A methionine lies in the middle of the binding site on our target, a DUF192 domain-containing protein from Halobacteria. It sits in a loop among aromatic neighbours, and an 85-residue minibinder meets this surface with its first and fourth helices.

The target sequence: MYPLDDTPFVHVEHRRNGTARTLASDVEVADGFLSKSLGLMFRRKIRDDYGLVFEFDSPDRRSLHMMFVPFPIDALWLVGEEVTKKKRLRGWVGIGFGLADRIVELPAGAADDVERGDTVRLVE

The starting binder: DEQLERDIVNVSRDALKTLKMVYQAKGVSTDTIDELISIVKNNDAKEVLKFLYEVREQIKDSKKKALRTAFTAINILIVEFGLLN

This is the structural model for those sequences.
Amino acid sequence: MYPLDDTPFVHVEHRRNGTARTLASDVEVADGFLSKSLGLMFRRKIRDDYGLVFEFDSPDRRSLHMMFVPFPIDALWLVGEEVTKKKRLRGWVGIGFGLADRIVELPAGAADDVERGDTVRLVE
Amino acid sequence: DEQLERDIVNVSRDALKTLKMVYQAKGVSTDTIDELISIVKNNDAKEVLKFLYEVREQIKDSKKKALRTAFTAINILIVEFGLLN
Repeated sequence: MYPLDDTPFVHVEHRRNGTARTLASDVEVADGFLSKSLGLMFRRKIRDDYGLVFEFDSPDRRSLHMMFVPFPIDALWLVGEEVTKKKRLRGWVGIGFGLADRIVELPAGAADDVERGDTVRLVE
Repeated sequence: DEQLERDIVNVSRDALKTLKMVYQAKGVSTDTIDELISIVKNNDAKEVLKFLYEVREQIKDSKKKALRTAFTAINILIVEFGLLN
């Protein structure tokens, strides 16, 4: 039995002050060792509605690199559903770090309105 | 600062370990990647840059795909360690 590559009804939702919006509607969850290690490496591009989600067992300092990722992204570090950090990462050379048990990687620009302390969650 | 240096070292090692796994899966020698990991792990940031330039020079003319990939990784590492200047 193979896991699905895509869950058609999973969205990344951003919520602040009672207002909600969708950040990504084409969501891939990287929950295995290999998929977490590769991330976006060796992809030529991602769609405007794409999101890659990394899940971890517990909060810790989590670092991101952009080696062999040729396009910029918006990265969100989450503890539970709370945003602890947002950073735009430059293609190829970007690096970032933050406290997280979940990381969301989005196309550059998708998280423009997201701020530390906001709620970001996966919804069906 | 010291935290930025630790972060750059840690993230660079993680990226190189992932690249090593890709090489292993393809049955390609990991010797150059192992050398890069050793350079990043065992040296001060300025020495890392020196050794990265040396390895880049050694492989600059190779046509082997694995060494072209390593060449790109070295250029990325040079930019990232250059942030510590």

Every structure and every change in binding here is computed, and none is measured. Each mutant carries substitutions in the binder and is compared with the template, the best design so far.

## Ile8 and Leu77

With Ile8Glu and Leu77Val, would the binder hold the target more firmly? No, it is predicted to hold far less firmly. In the template, Ile8 in helix 1 rests against target Ile95, and Leu77 in helix 4 against target Met67. The mutant cannot be placed reliably. A charge beside a greasy side chain or a shorter reach could each be responsible.

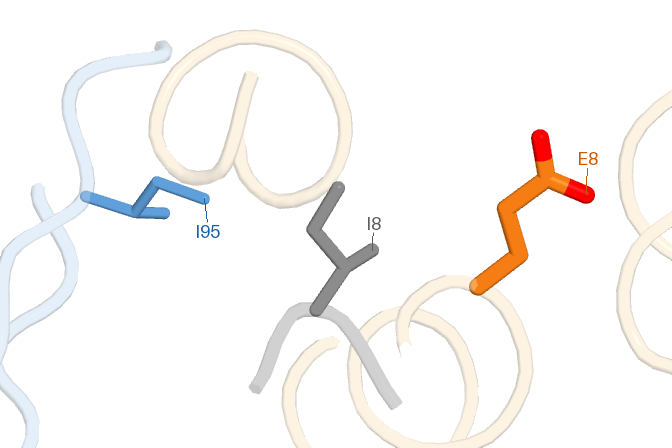
Ile8Glu overlaid on the template's pose near target Ile95, with the old side chain gray, the new one orange and target residues blue. Dashes in these pictures mark polar contacts in a single prediction; the text goes by what most predictions agree on, which may be fewer bonds.

## Val11 and Thr18

Does Val11Leu with Thr18His retain, exceed or fall short of the template's binding? The prediction falls far short. Val11 nestles among target Ser63, Leu64, His65 and Ile95, while Thr18 touches target Ser37, Leu38 and Met41. No trustworthy arrangement emerges for the mutant. Both replacements are larger, so either may crowd its surroundings.

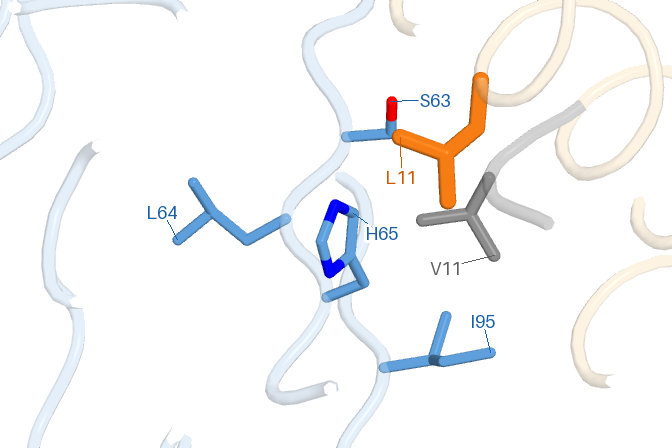
Val11Leu among target Ser63, Leu64, His65 and Ile95.

## Gln3

Does Gln3Glu gain or lose affinity? Neither; predicted affinity is about the same. Gln3 lies against target Arg61, and glutamate adds a salt bridge to that contact. Near the tip of helix 1, water may compete well enough to leave the pairing little value.

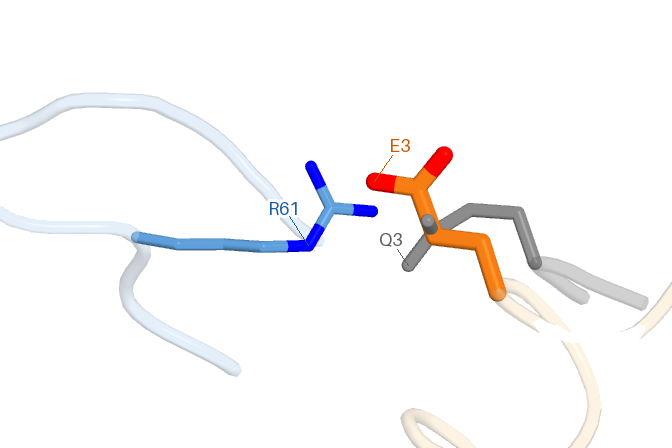
Gln3Glu beside target Arg61.

## Thr18

Does Thr18Tyr help, hurt or make no difference? It hurts modelled binding badly. Threonine fits against target Ser37, Leu38 and Met41 and hydrogen-bonds to the Ser37 backbone. With tyrosine the binder's placement becomes uncertain, perhaps because the ring needs more room than this spot offers.

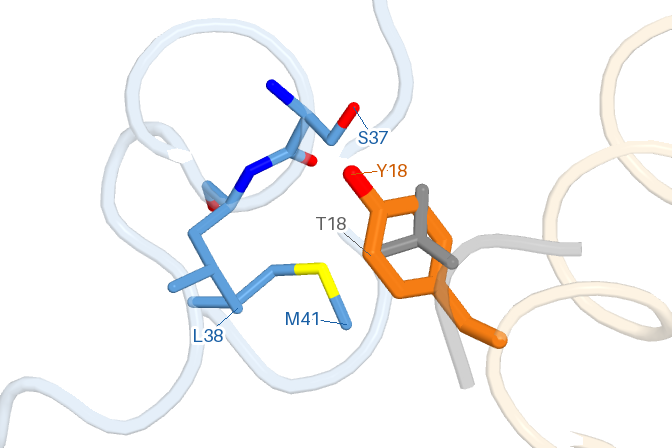
Thr18Tyr overlaid on the template's pose, with target Ser37, Leu38 and Met41.

## Asp7

Is Asp7Gly bad news for binding? Yes, very bad news in the prediction. Asp7 forms a salt bridge with target Arg61 and touches target Phe97, whereas the mutant finds no convincing fit. Glycine removes the charge and also tends to loosen helices, and either effect could matter.

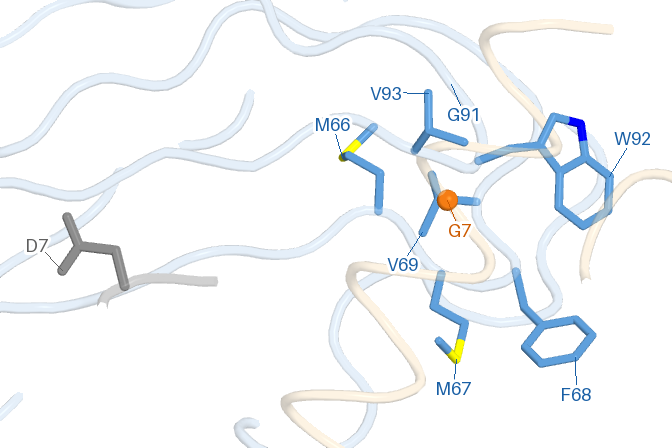
Asp7Gly overlaid on the template's pose, with target residues including Met67, Phe68, Trp92 and Val93.

## Val28

Does Val28Trp outperform the template? It does, in predicted binding. Neither side chain at this loop position keeps in touch with the target. Elsewhere, binder Val11 parts from target Leu64, and binder Thr18 loses its hydrogen bond to target Ser37. The contacts do not explain the gain. This mutant becomes the template.

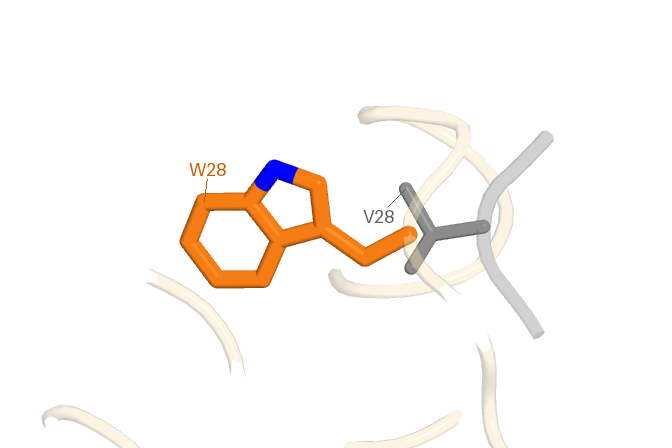
Val28Trp, with no target residue near enough to draw.

## Phe51 and Val79

Would Phe51Lys with Val79Ser give a firmer hold? No, the expected hold is about as before, and the template stays. Position 51, in helix 3, has no lasting contact either way. Serine at 79 touches target Val93 as valine does, suggesting that this spot tolerates a small polar side chain.

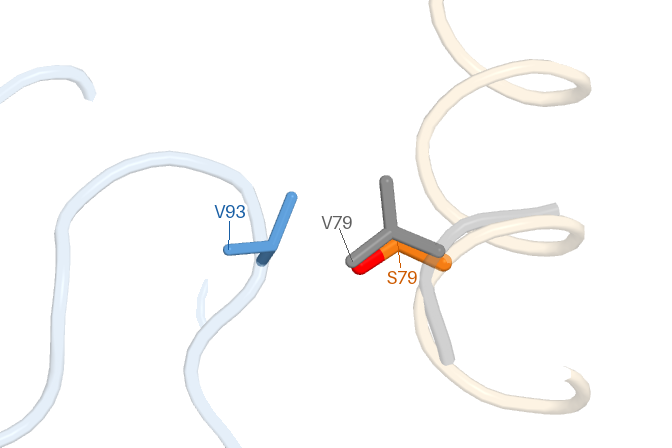
Val79Ser beside target Val93.

## Arg13 and Phe51

Does Arg13Val with Phe51Arg match, exceed or trail the template? It exceeds it in computed binding, and both substitutions are carried forward. One removes a positive charge from helix 1 and the other adds one to helix 3. Neither position steadily engages the target before or after, so the cause and each one's share remain unclear.

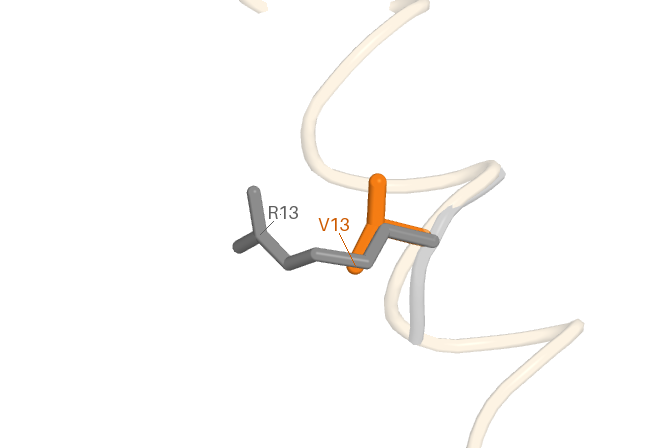
Arg13Val, with no target residue within drawing range.

## Ala15

Does Ala15His gain or lose affinity? It loses a great deal of predicted affinity. Alanine in helix 1 sits against target His65 and Met67. Histidine keeps both partners and even hydrogen-bonds to the His65 backbone, but other contacts shift, and binder Leu83 leaves target Ile95. The ring probably disturbs a close fit, at a cost the new bond cannot repay.

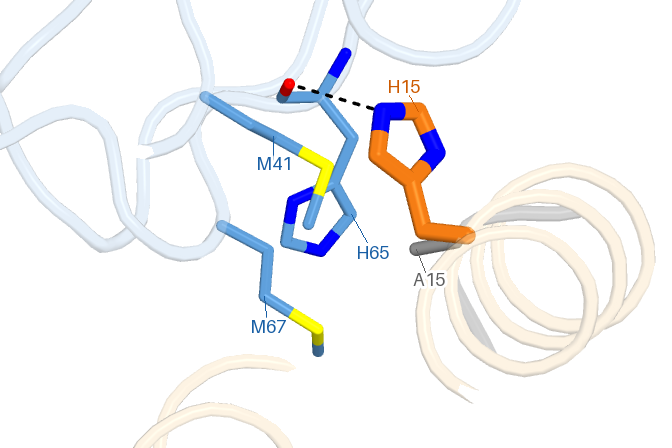
Ala15His with target Met41, His65 and Met67.

## Val11

Is Val11Lys helpful, harmful or neutral? It is very harmful to modelled binding. In this template, valine meets target Ser63, His65 and Phe97. Lysine gives up Phe97 and reaches target Leu64 and Ile95. A long, charged side chain is probably costly to tuck against these strands, where compact valine has no charge to bury.

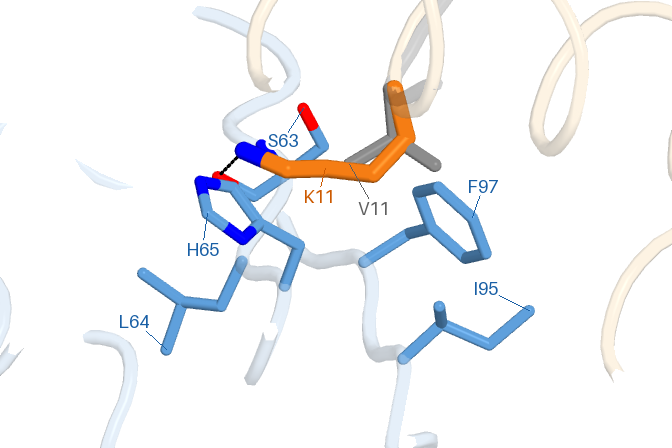
Val11Lys with target Ser63, Leu64, His65, Ile95 and Phe97.

## Asp7 and Ala15

Does Asp7Ala with Ala15Val spell trouble? Yes, predicted binding drops sharply. Alanine at 7 still touches target Phe97 but cannot form the salt bridge to target Arg61. Valine at 15 keeps target His65 and Met67 while adding bulk. Lost charge, crowding or both may be at work.

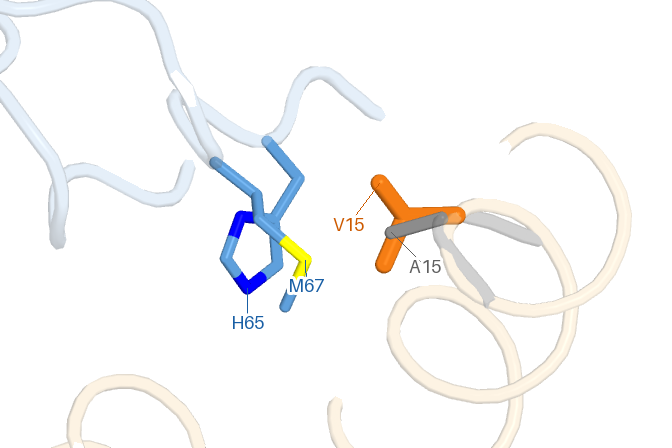
Ala15Val against target His65 and Met67.

## Met21 and Ile76

Is it fair to say that Met21Val with Ile76Met beats the template? No, it is predicted to underperform. Shortening residue 21 loses target Phe33. Methionine at 76 retains target Met67, Trp92 and Val93 and adds Phe68. The lost aromatic contact may outweigh that addition, or flexible methionine may fit less well than isoleucine.

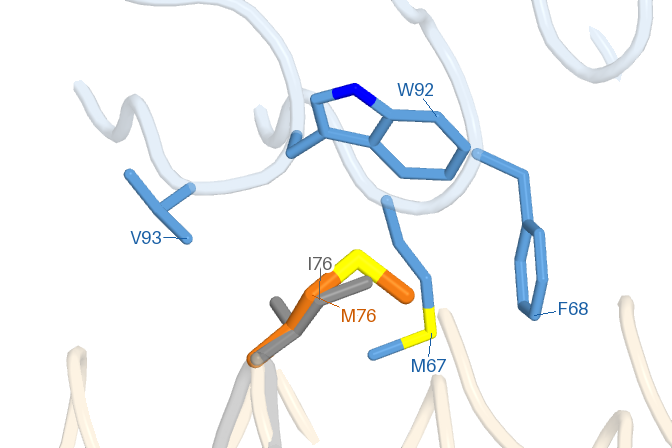
Ile76Met among target Met67, Phe68, Trp92 and Val93.

## Thr18 revisited

Would Thr18Tyr tighten the current template's grip? No, the modelled grip is much weaker. Tyrosine keeps target Ser37 and reaches Phe33, but abandons threonine's contacts with target Leu38 and Met41. This template already lacks threonine's hydrogen bond, so size is the likelier problem in both tyrosine mutants.

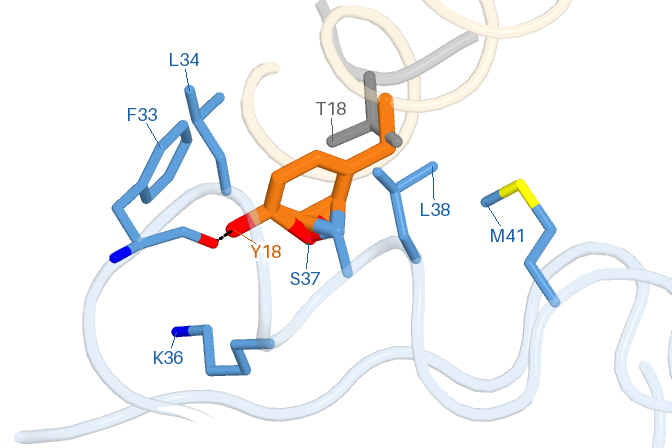
Thr18Tyr with target residues including Phe33, Ser37, Leu38 and Met41.

## Tyr23 and Leu67

Does Tyr23Phe with Leu67Asp retain, raise or lower binding? It roughly retains predicted binding, and neither substitution is kept. Helix 1 loses a hydroxyl and helix 4 gains a charge, but neither position holds a contact with the target in either design, which may be why so little changes.

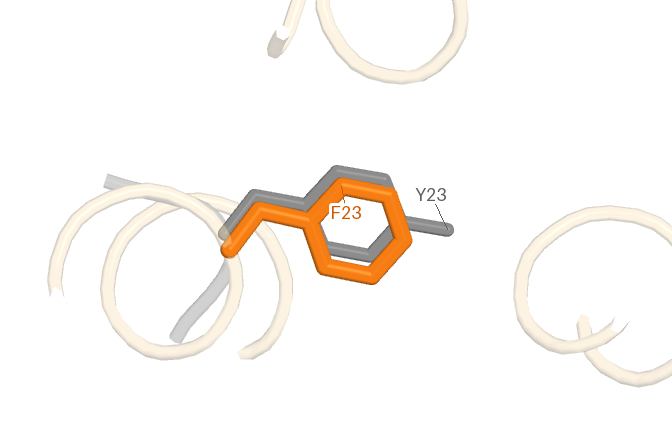
Tyr23Phe, with no target residue close enough to show.

## Leu19

Does affinity rise or fall with Leu19Gln? Computed affinity falls steeply. Both side chains reach from helix 1 to target Phe68, so the contact survives while its chemistry changes. A polar amide is presumably a poorer partner for that ring than leucine's hydrocarbon.

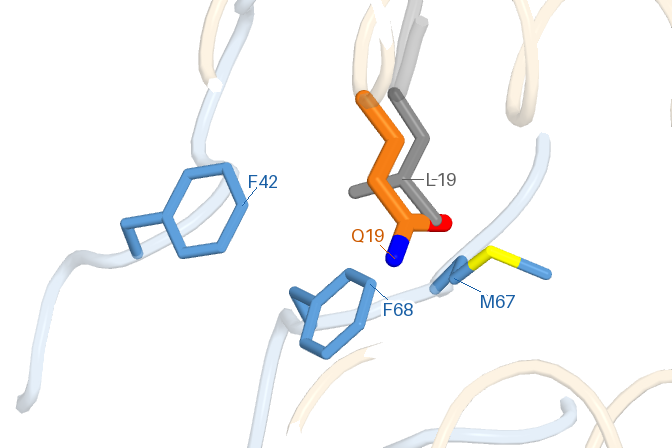
Leu19Gln with target Phe42, Met67 and Phe68.

## Glu80

Does Glu80Trp help, hurt or leave things level? It helps predicted binding, and this mutant becomes the template. Glutamate in helix 4 lies against target Ile95. Tryptophan keeps that contact, spreads onto target His65 and Met67, and hydrogen-bonds to the backbone of target Val93. A broad ring with a hydrogen-bond donor seems to suit this largely nonpolar patch better than a charge.

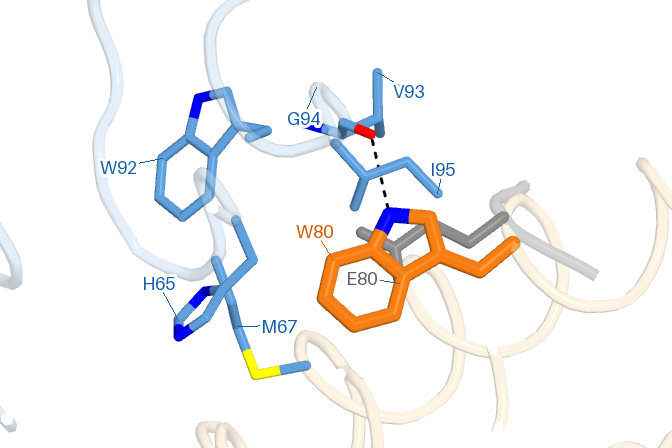
Glu80Trp with target residues including His65, Met67, Val93 and Ile95.

## Val22

Is Val22Ile bad news? It is neither good nor bad for expected binding, so valine stays. From helix 1, valine touches target Phe42, and isoleucine reaches target Leu38 as well. There appears to be room for the extra carbon but little reward for it.

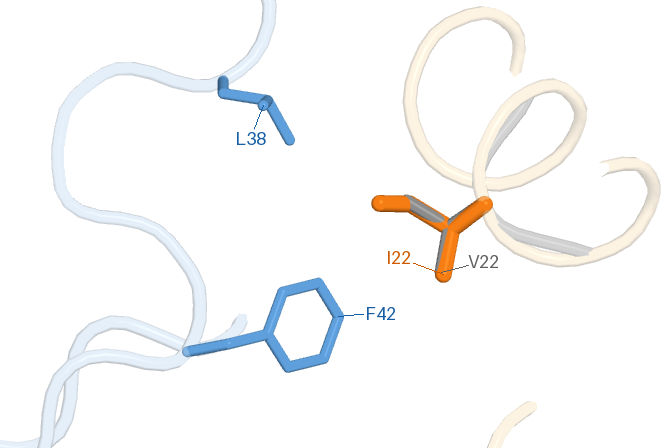
Val22Ile beside target Leu38 and Phe42.

## Asp7 and Ala15 revisited

Does Asp7Ala with Ala15Asn outperform the template? No, its predicted binding is far poorer. The template pairs Asp7 with target Arg61 and sets Ala15 against target His65 and Met67, but the mutant has no dependable placement. Removing the charge and adding a larger, polar side chain are both plausible causes, and we cannot separate them.

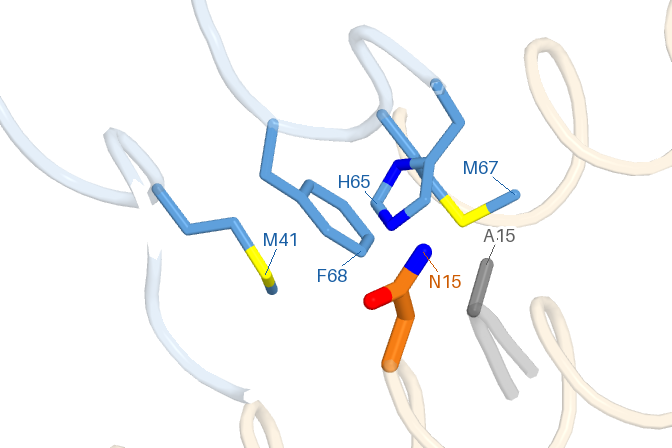
Ala15Asn with target Met41, His65, Met67 and Phe68.

## The resulting design

The best design carries Arg13Val, Val28Trp, Phe51Arg and Glu80Trp. It is predicted to bind far better than the start, with a confidently modelled interface.

Its sequence: DEQLERDIVNVSVDALKTLKMVYQAKGWSTDTIDELISIVKNNDAKEVLKRLYEVREQIKDSKKKALRTAFTAINILIVWFGLLN

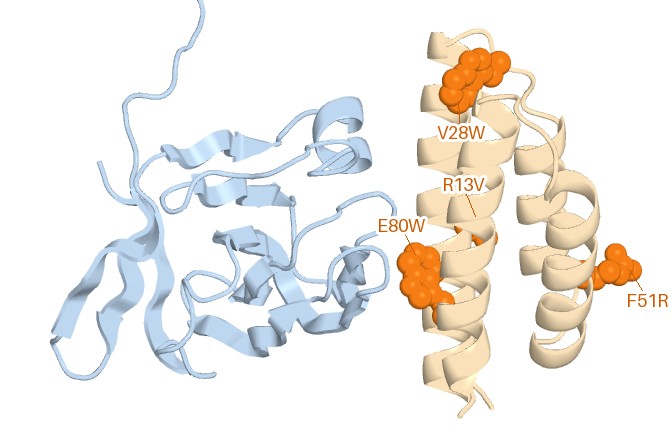
The whole final complex, with the target pale blue, the binder pale orange and side chains that differ from the start as orange spheres.

So what does this target want from a binder? Along helix 1, the predictions favor aspartate at 7 facing target Arg61, compact valine at 11 against the strands, and alanine at 15 beside target His65 and Met67. Further along, they favor threonine at 18 and nonpolar leucine at 19 on target Phe68, while binder Met21 and Val22 cover target Phe33 and Phe42.

On helix 4, binder Thr69, Thr72, Ala73, Ile76 and Leu77 cover the patch formed by target Met67, Phe68 and Trp92, though none is varied alone. The clearest preference here is for tryptophan at 80, which combines broad packing with a backbone hydrogen bond. Away from the interface, binder Trp28 and the Val13 and Arg51 pair are favored for reasons the contacts do not reveal.

The predictions argue against bulky rings at 15 and 18, lysine at 11, a polar amide at 19, and stripping the side chain from 7. An added hydrogen bond or salt bridge does not by itself improve predicted binding; the side chain also needs the size and polarity to suit its place.